The target was a GrdX family protein from Aminiphilus.

Target sequence: MTVDVVLITNNARIVGHVSSSRFIEGVAQDVFIAARDLVHQGWRLLTHPLYGNFRPSQQPFRSVLLRKPAISPAPVDMDSLKLLEEALVLHALPRQVPATGSGSGFSSEALEDLAFLDMELMKESLLRDHLWIP

Starting binder: SFVEREIEEFAKEFKSPEIAELAKDLFRGIIEDALKENKGLLKGLSKYERGHLSPVRKVVEELEKENQ

In silico complex, binder last:
Amino acid sequence: MTVDVVLITNNARIVGHVSSSRFIEGVAQDVFIAARDLVHQGWRLLTHPLYGNFRPSQQPFRSVLLRKPAISPAPVDMDSLKLLEEALVLHALPRQVPATGSGSGFSSEALEDLAFLDMELMKESLLRDHLWIP
Amino acid sequence: SFVEREIEEFAKEFKSPEIAELAKDLFRGIIEDALKENKGLLKGLSKYERGHLSPVRKVVEELEKENQ
Repeated sequence: MTVDVVLITNNARIVGHVSSSRFIEGVAQDVFIAARDLVHQGWRLLTHPLYGNFRPSQQPFRSVLLRKPAISPAPVDMDSLKLLEEALVLHALPRQVPATGSGSGFSSEALEDLAFLDMELMKESLLRDHLWIP
Repeated sequence: SFVEREIEEFAKEFKSPEIAELAKDLFRGIIEDALKENKGLLKGLSKYERGHLSPVRKVVEELEKENQ
């Protein structure tokens, strides 16, 4: 049975809890670019890329859940594309966001909390799609 | 109240006071959005909002029960 859902994330904390993930070593923009590439291949979003309504400066971690098209080639899901293009505009260069990850204005405790918050925001979707590993 | 209790219990998971406050604001915002989207609170959640925090679902369900 082929896995038809994937989590794209720059959040290392969530990766060990997800049976189908693609870890992106980078900033939130890199996550959205990877997700947009899949949307152009016919995948569609299962979660809003800006869920939580965080400004780029408030949350360095982003996770995006997508479903593979049932039949290839598939038309591009324009709703998914629109959401990702809006997320990319918000995160576009020149960025008002400091470098994400360690050392850029967040204490280590804040980074742990933000990684936890990103994971908790995704957990219900991951449970629903049978991707969550305790 | 039940809502305030659930928000404060969620906030206990955070070590940083700044992030705890951000998380509480997020929790409140998600509840408010769910209530505005339609009269059936759980039916007002969009497909893209299905990644709700587990405590939010519990609060929304309790609020719907009180409205019956």

All structures and binding outcomes described here were predicted by computation, not measured.

## Step 1: G51D/L53V

With G51D/L53V in the binder, the starting design was predicted to remain the better of the two. Binder loop position 51 lost its backbone hydrogen bond to target S125, and V53 lost leucine's packing against target E120 and L121. The pose shifted, and binder Y48 lost its backbone pairing with target H48, suggesting a displaced loop.

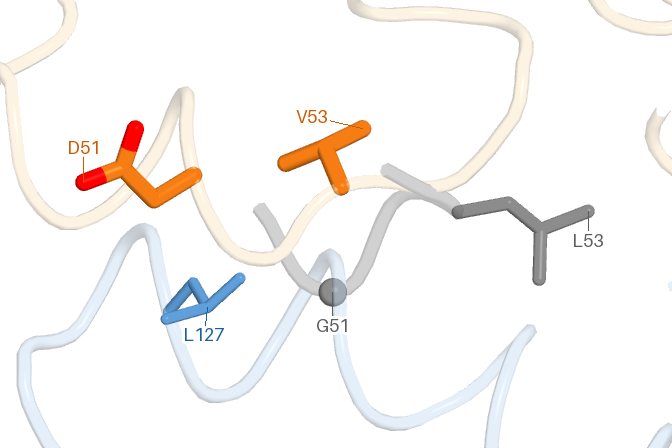
G51D/L53V near target L127, with the old binder overlaid on the new pose, old side chains gray, new ones orange and target residues blue. Dashes in these pictures mark polar contacts in a single prediction; the discussion ignores those that don't recur across predictions.

## Step 2: F14H/K15Y/K47I/H52V

Carrying F14H/K15Y/K47I/H52V, the binder was predicted to bind far less readily and could not be placed reliably. Binder F14 had rested against target D113, F116 and L117, and binder K15 had formed a salt bridge with target E112. Those replacements probably mattered most, since K47 and H52 had only grazed the target.

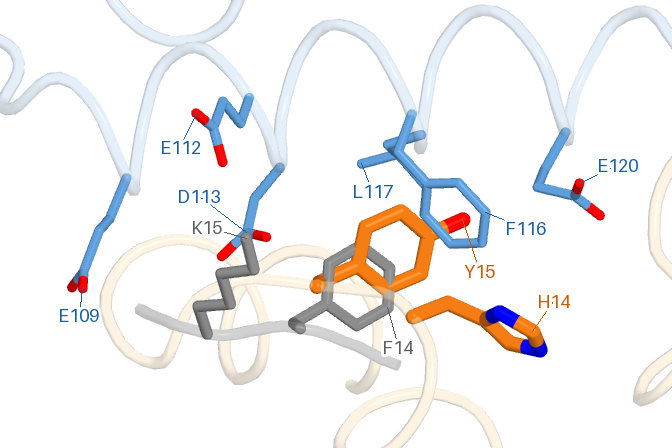
F14H/K15Y overlaid on the earlier pose, with target E112, D113, F116 and L117.

## Step 3: K15F/R50A

When K15F/R50A was introduced into the starting design, the modelled complex was far weaker and its arrangement uncertain. Alanine removed a positive charge near target R128, along with arginine's packing there. Phenylalanine could not reproduce lysine's salt bridge with target E112, a plausible contributor to the loss.

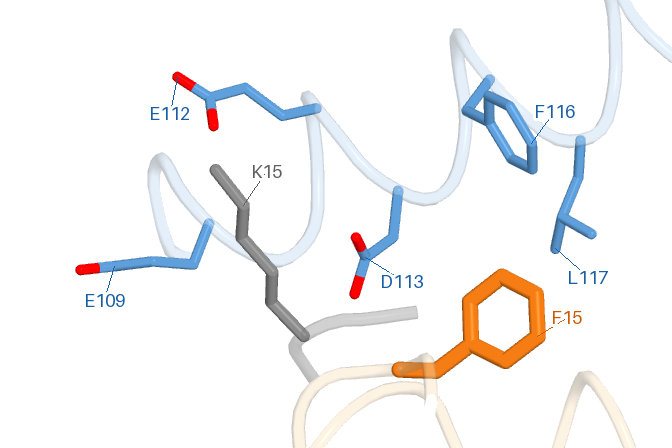
K15F with target E109, E112 and D113.

## Step 4: E13Y/K15V

E13Y/K15V seemed to diminish predicted affinity greatly, leaving no dependable pose. Binder E13 had lain against target F116, while binder K15 had reached target E109 and E112. A short, uncharged valine probably suited that acidic patch poorly, although its effect was not separated from the tyrosine's.

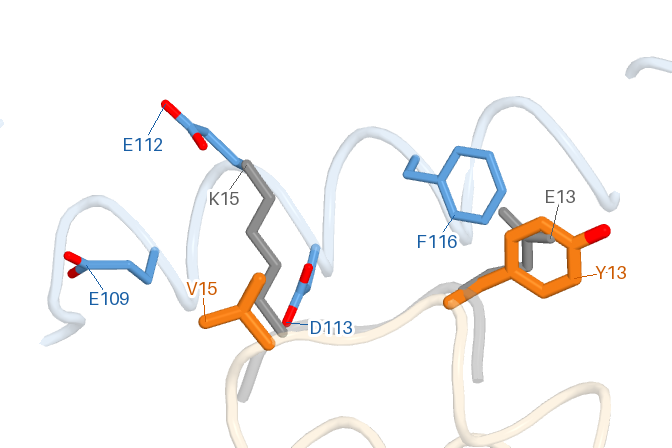
E13Y/K15V with target E109, E112, D113 and F116.

## Step 5: E49R/G51P

With E49R/G51P, the variant was predicted to outperform the starting design and became the best design so far. Binder E49 had made no lasting contact. R49 paired its backbone with target L46, hydrogen-bonded to S125 and formed a salt bridge with D129, despite approaching the target's positive R67 and R128.

Binder P51 exchanged glycine's hydrogen bond to target S125 for packing against target Y51, and may have stiffened the loop. Binder K47 also gained a salt bridge with target D79.

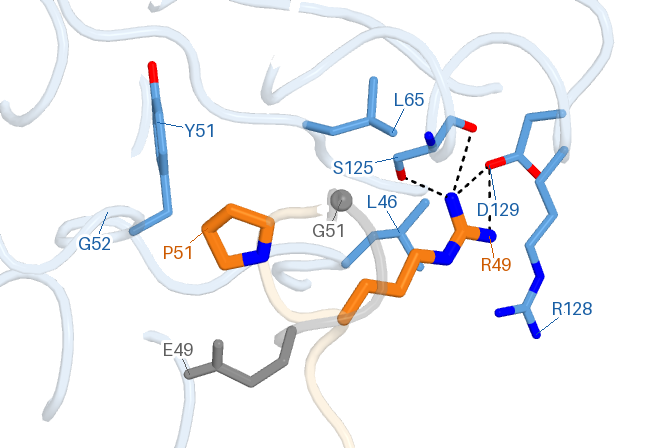
E49R/G51P with target L46, Y51, S125, R128 and D129.

## Step 6: F10Y/K15E/R49G/L53K

Carrying F10Y/K15E/R49G/L53K, the binder was expected to bind far less readily than the best design so far. No reliable pose emerged. The replacements reversed the charge facing target E112, removed the arginine paired with target D129, and added polarity where binder F10 and L53 had met target L117 and L121. Any of these could have contributed.

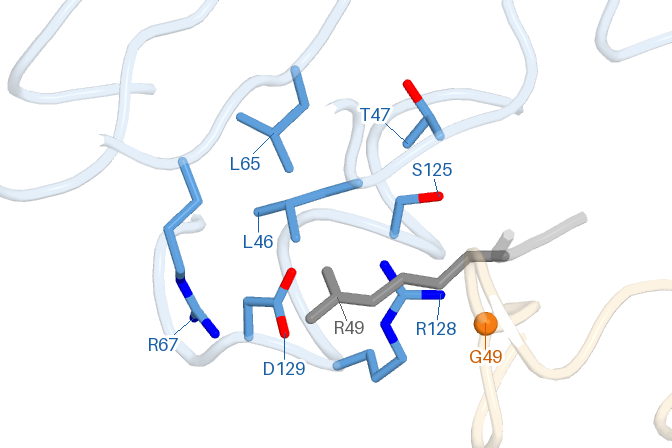
R49G with target L46, S125, R128 and D129.

## Step 7: I19A/R49E

When I19A/R49E was introduced, the computed complex was far weaker. In the binder's second helix, I19 had fitted against target A110, D113 and L114, whereas alanine reached only D113. Binder E49 kept the backbone pairing with target L46 but set a negative charge beside target D129. Lost packing and repulsion were both plausible causes.

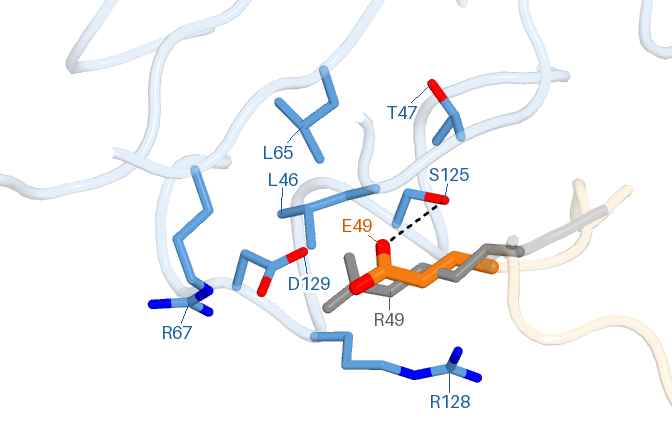
R49E with target L46, S125, R128 and D129.

## Step 8: E9K/G29K

E9K/G29K seemed to enhance predicted affinity, and both replacements were carried forward. Neither binder position had held a steady contact, and afterwards K29 merely brushed target N53. The contacts did not explain the gain; a more positive binder or a steadier second helix without glycine remained possibilities.

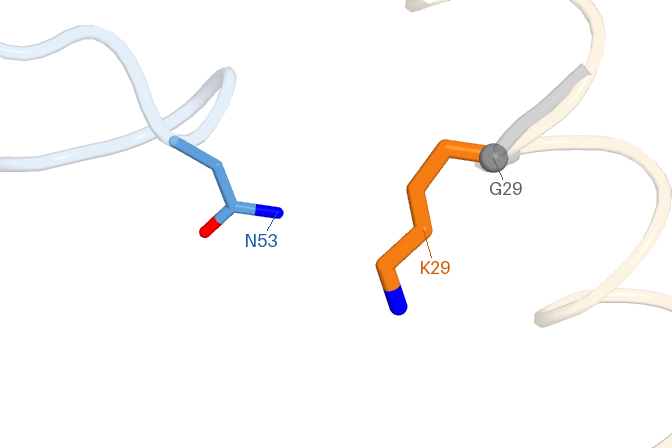
G29K beside target N53.

## Step 9: L53A/R57N

Against L53A/R57N, the best design so far was predicted to be much the better binder. Shortening binder L53 preserved contact with target E120 but gave up the hydrophobic L121. In the binder's third helix, R57N reduced a salt bridge with target E124 to a hydrogen bond. Both changes probably loosened the hold on this target helix.

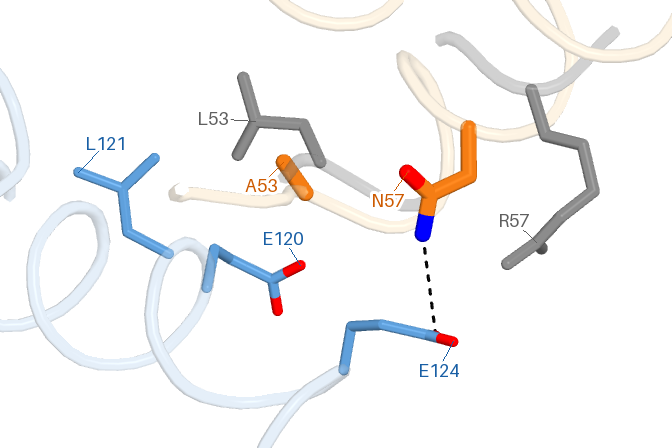
L53A/R57N with target E120, L121 and E124.

## Step 10: E13K/R49N/H52R/R57K

Bearing E13K/R49N/H52R/R57K, the binder was predicted to bind less readily. Binder K13 still lay against target F116, but N49 and K57 lost the salt bridges with target D129 and E124, respectively. Binder R52 also brought positive charge near target R128. A new hydrogen bond from binder S54 to target E124 apparently did not compensate.

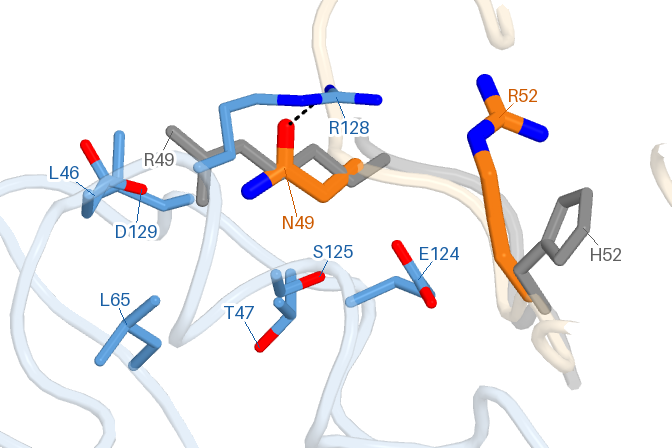
R49N/H52R with target L46, E124, R128 and D129.

## Step 11: Y48W/R50A

When Y48W/R50A was introduced, the modelled complex was weaker. Binder W48 kept tyrosine's packing against target L45, L46, T47 and L83, and added H48 and D79. Binder position 50 lost its backbone hydrogen bond to target Y51. The cost could have come from that loss or from accommodating the larger ring.

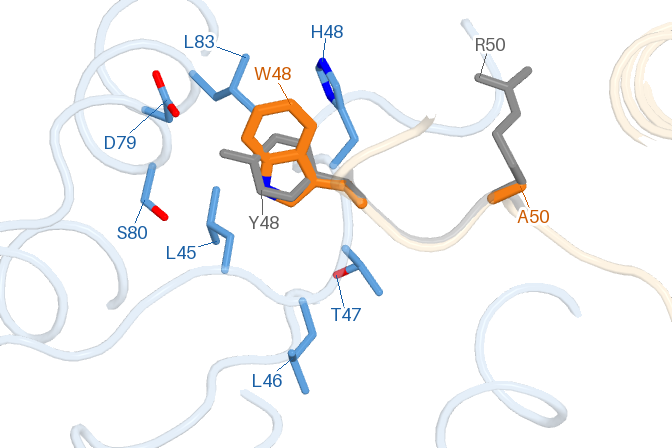
Y48W/R50A with target L45, H48, D79 and L83.

## Step 12: E13K/L22M/I30N/E62R

E13K/L22M/I30N/E62R appeared to enhance computed affinity, and all four replacements entered the best design so far. Their own contacts scarcely changed: K13 stayed against target F116, M22 against target F54, N30 only skimmed target L121, and R62 had no steady partner.

Elsewhere, binder F10 gained packing against target F116 and E120, and binder Y48 a hydrogen bond to target D77, while binder S16, L26 and R49 lost some packing. No single replacement could be credited.

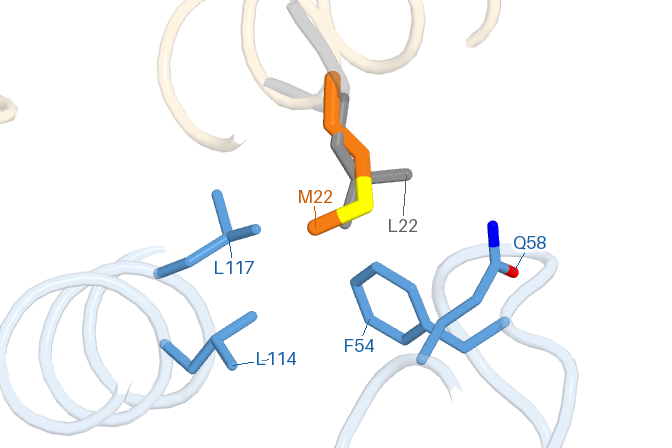
L22M with target F54, Q58, L114 and L117.

## Step 13: F10Y/Y48D

With F10Y/Y48D, the variant fell behind the best design so far in predicted binding. Binder Y10 hydrogen-bonded to target E120 but lost phenylalanine's packing against F116 and L117. Binder D48 left tyrosine's site at target L45, D79 and L83, giving up hydrogen bonds to D77 and S80, and only grazed R128. Reduced hydrophobic contact at both sites was a likely cause.

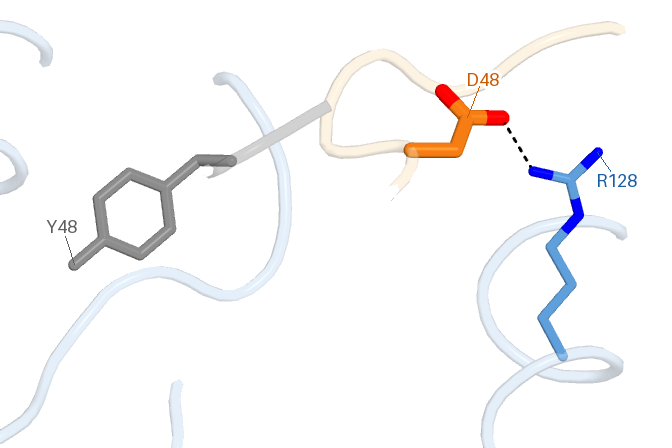
Y48D near target R128, with the old binder overlaid on the new pose.

## Step 14: F10M/K13N/L26F/Y48Q

Carrying F10M/K13N/L26F/Y48Q, the binder was expected to bind far less readily. Binder N13 and F26 kept their predecessors' partners, but M10 made no lasting contact. Binder Q48 met target L45 and T47 without reaching L83 or retaining tyrosine's hydrogen bonds. Binder P51 and S54 also lost contacts with target M122 and E120, respectively. Removing the aromatic rings at 10 and 48 seemed the likeliest explanation.

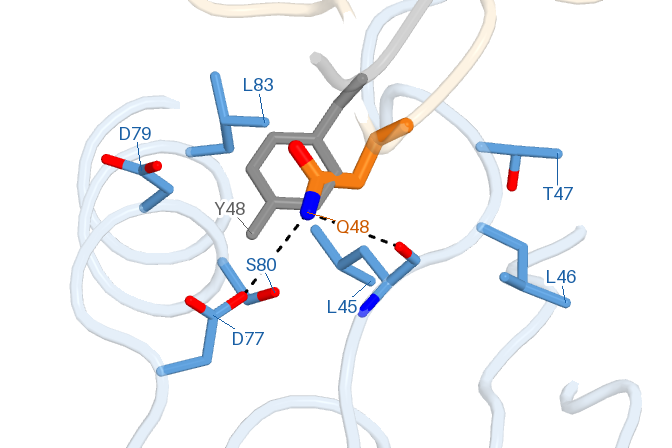
Y48Q with target L45, T47, D77, S80 and L83.

## Step 15: R49S/P51K

When R49S/P51K was introduced, the predicted complex was weaker. At binder position 49, backbone pairing moved from target H48 to L46, and a hydrogen bond replaced the like-charge encounter with target R128. Binder K51 kept proline's partners, adding target L121 and a hydrogen bond to the target S63 backbone. These gains did not explain the result, although binder R50 lost its packing against target H48.

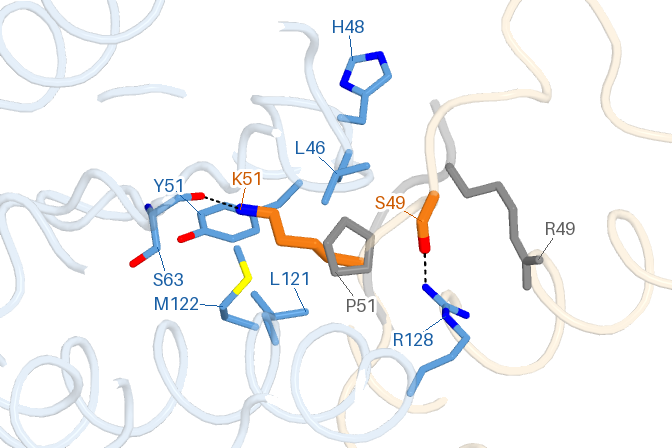
R49S/P51K with target L46, H48, Y51, S63 and R128.

## Step 16: I19L/P51K

I19L/P51K seemed to diminish modelled affinity. Binder L19 retained contact with target A110, D113 and L114, and binder K51 again reached target S63 and L121. However, binder F10, L26 and Y48 lost contacts with target L117, G52 and D77, respectively. Both P51K variants fared worse, suggesting that proline's rigidity mattered, though neither isolated it.

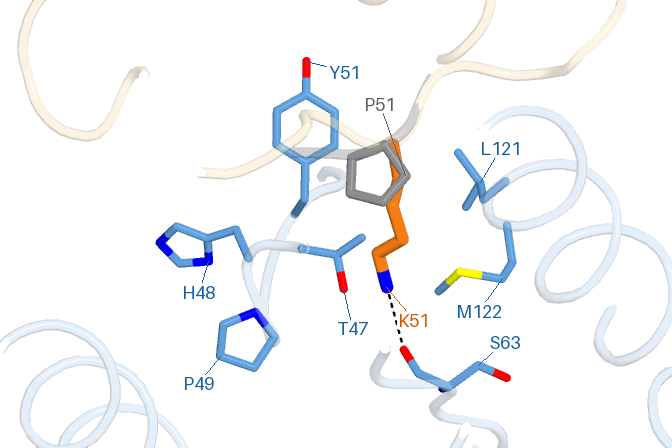
P51K with target T47, Y51, S63, L121 and M122.

## Overall design and target preferences

The best design overall came from step 12 and was predicted to bind far better than the start, with a confidently modelled interface. It carried E9K/E13K/L22M/G29K/I30N/E49R/G51P/E62R.

Final binder: SFVEREIEKFAKKFKSPEIAEMAKDLFRKNIEDALKENKGLLKGLSKYRRPHLSPVRKVVERLEKENQ

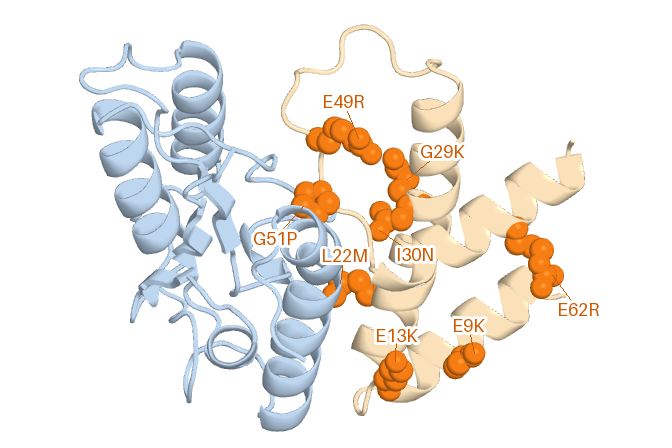
The whole final complex, with the target pale blue, the binder pale orange and side chains that differ from the start as orange spheres.

The predictions favored hydrophobic side chains along the target helix spanning A110 to L121, supplied by binder F10, F14, I19 and L53, with binder M22 and L26 covering target F54. Positive residues flanked this patch, binder K15 pairing with target E112 and binder R57 with target E124. In the binder's long loop, the favored combination was tyrosine at 48 for packing and hydrogen bonding around target L45, D77 and L83, arginine at 49 with its backbone paired to target H48, and proline at 51 against target Y51 and M122.

Because replacements always came in groups, individual preferences remained inferences. The predictions most consistently disfavored replacing binder K15, as every such variant lost a reliable pose. They also went against designs that shortened binder I19 or L53, replaced F10, Y48, R49 or R57, or exchanged P51 for lysine, even where the new side chain touched more of the target.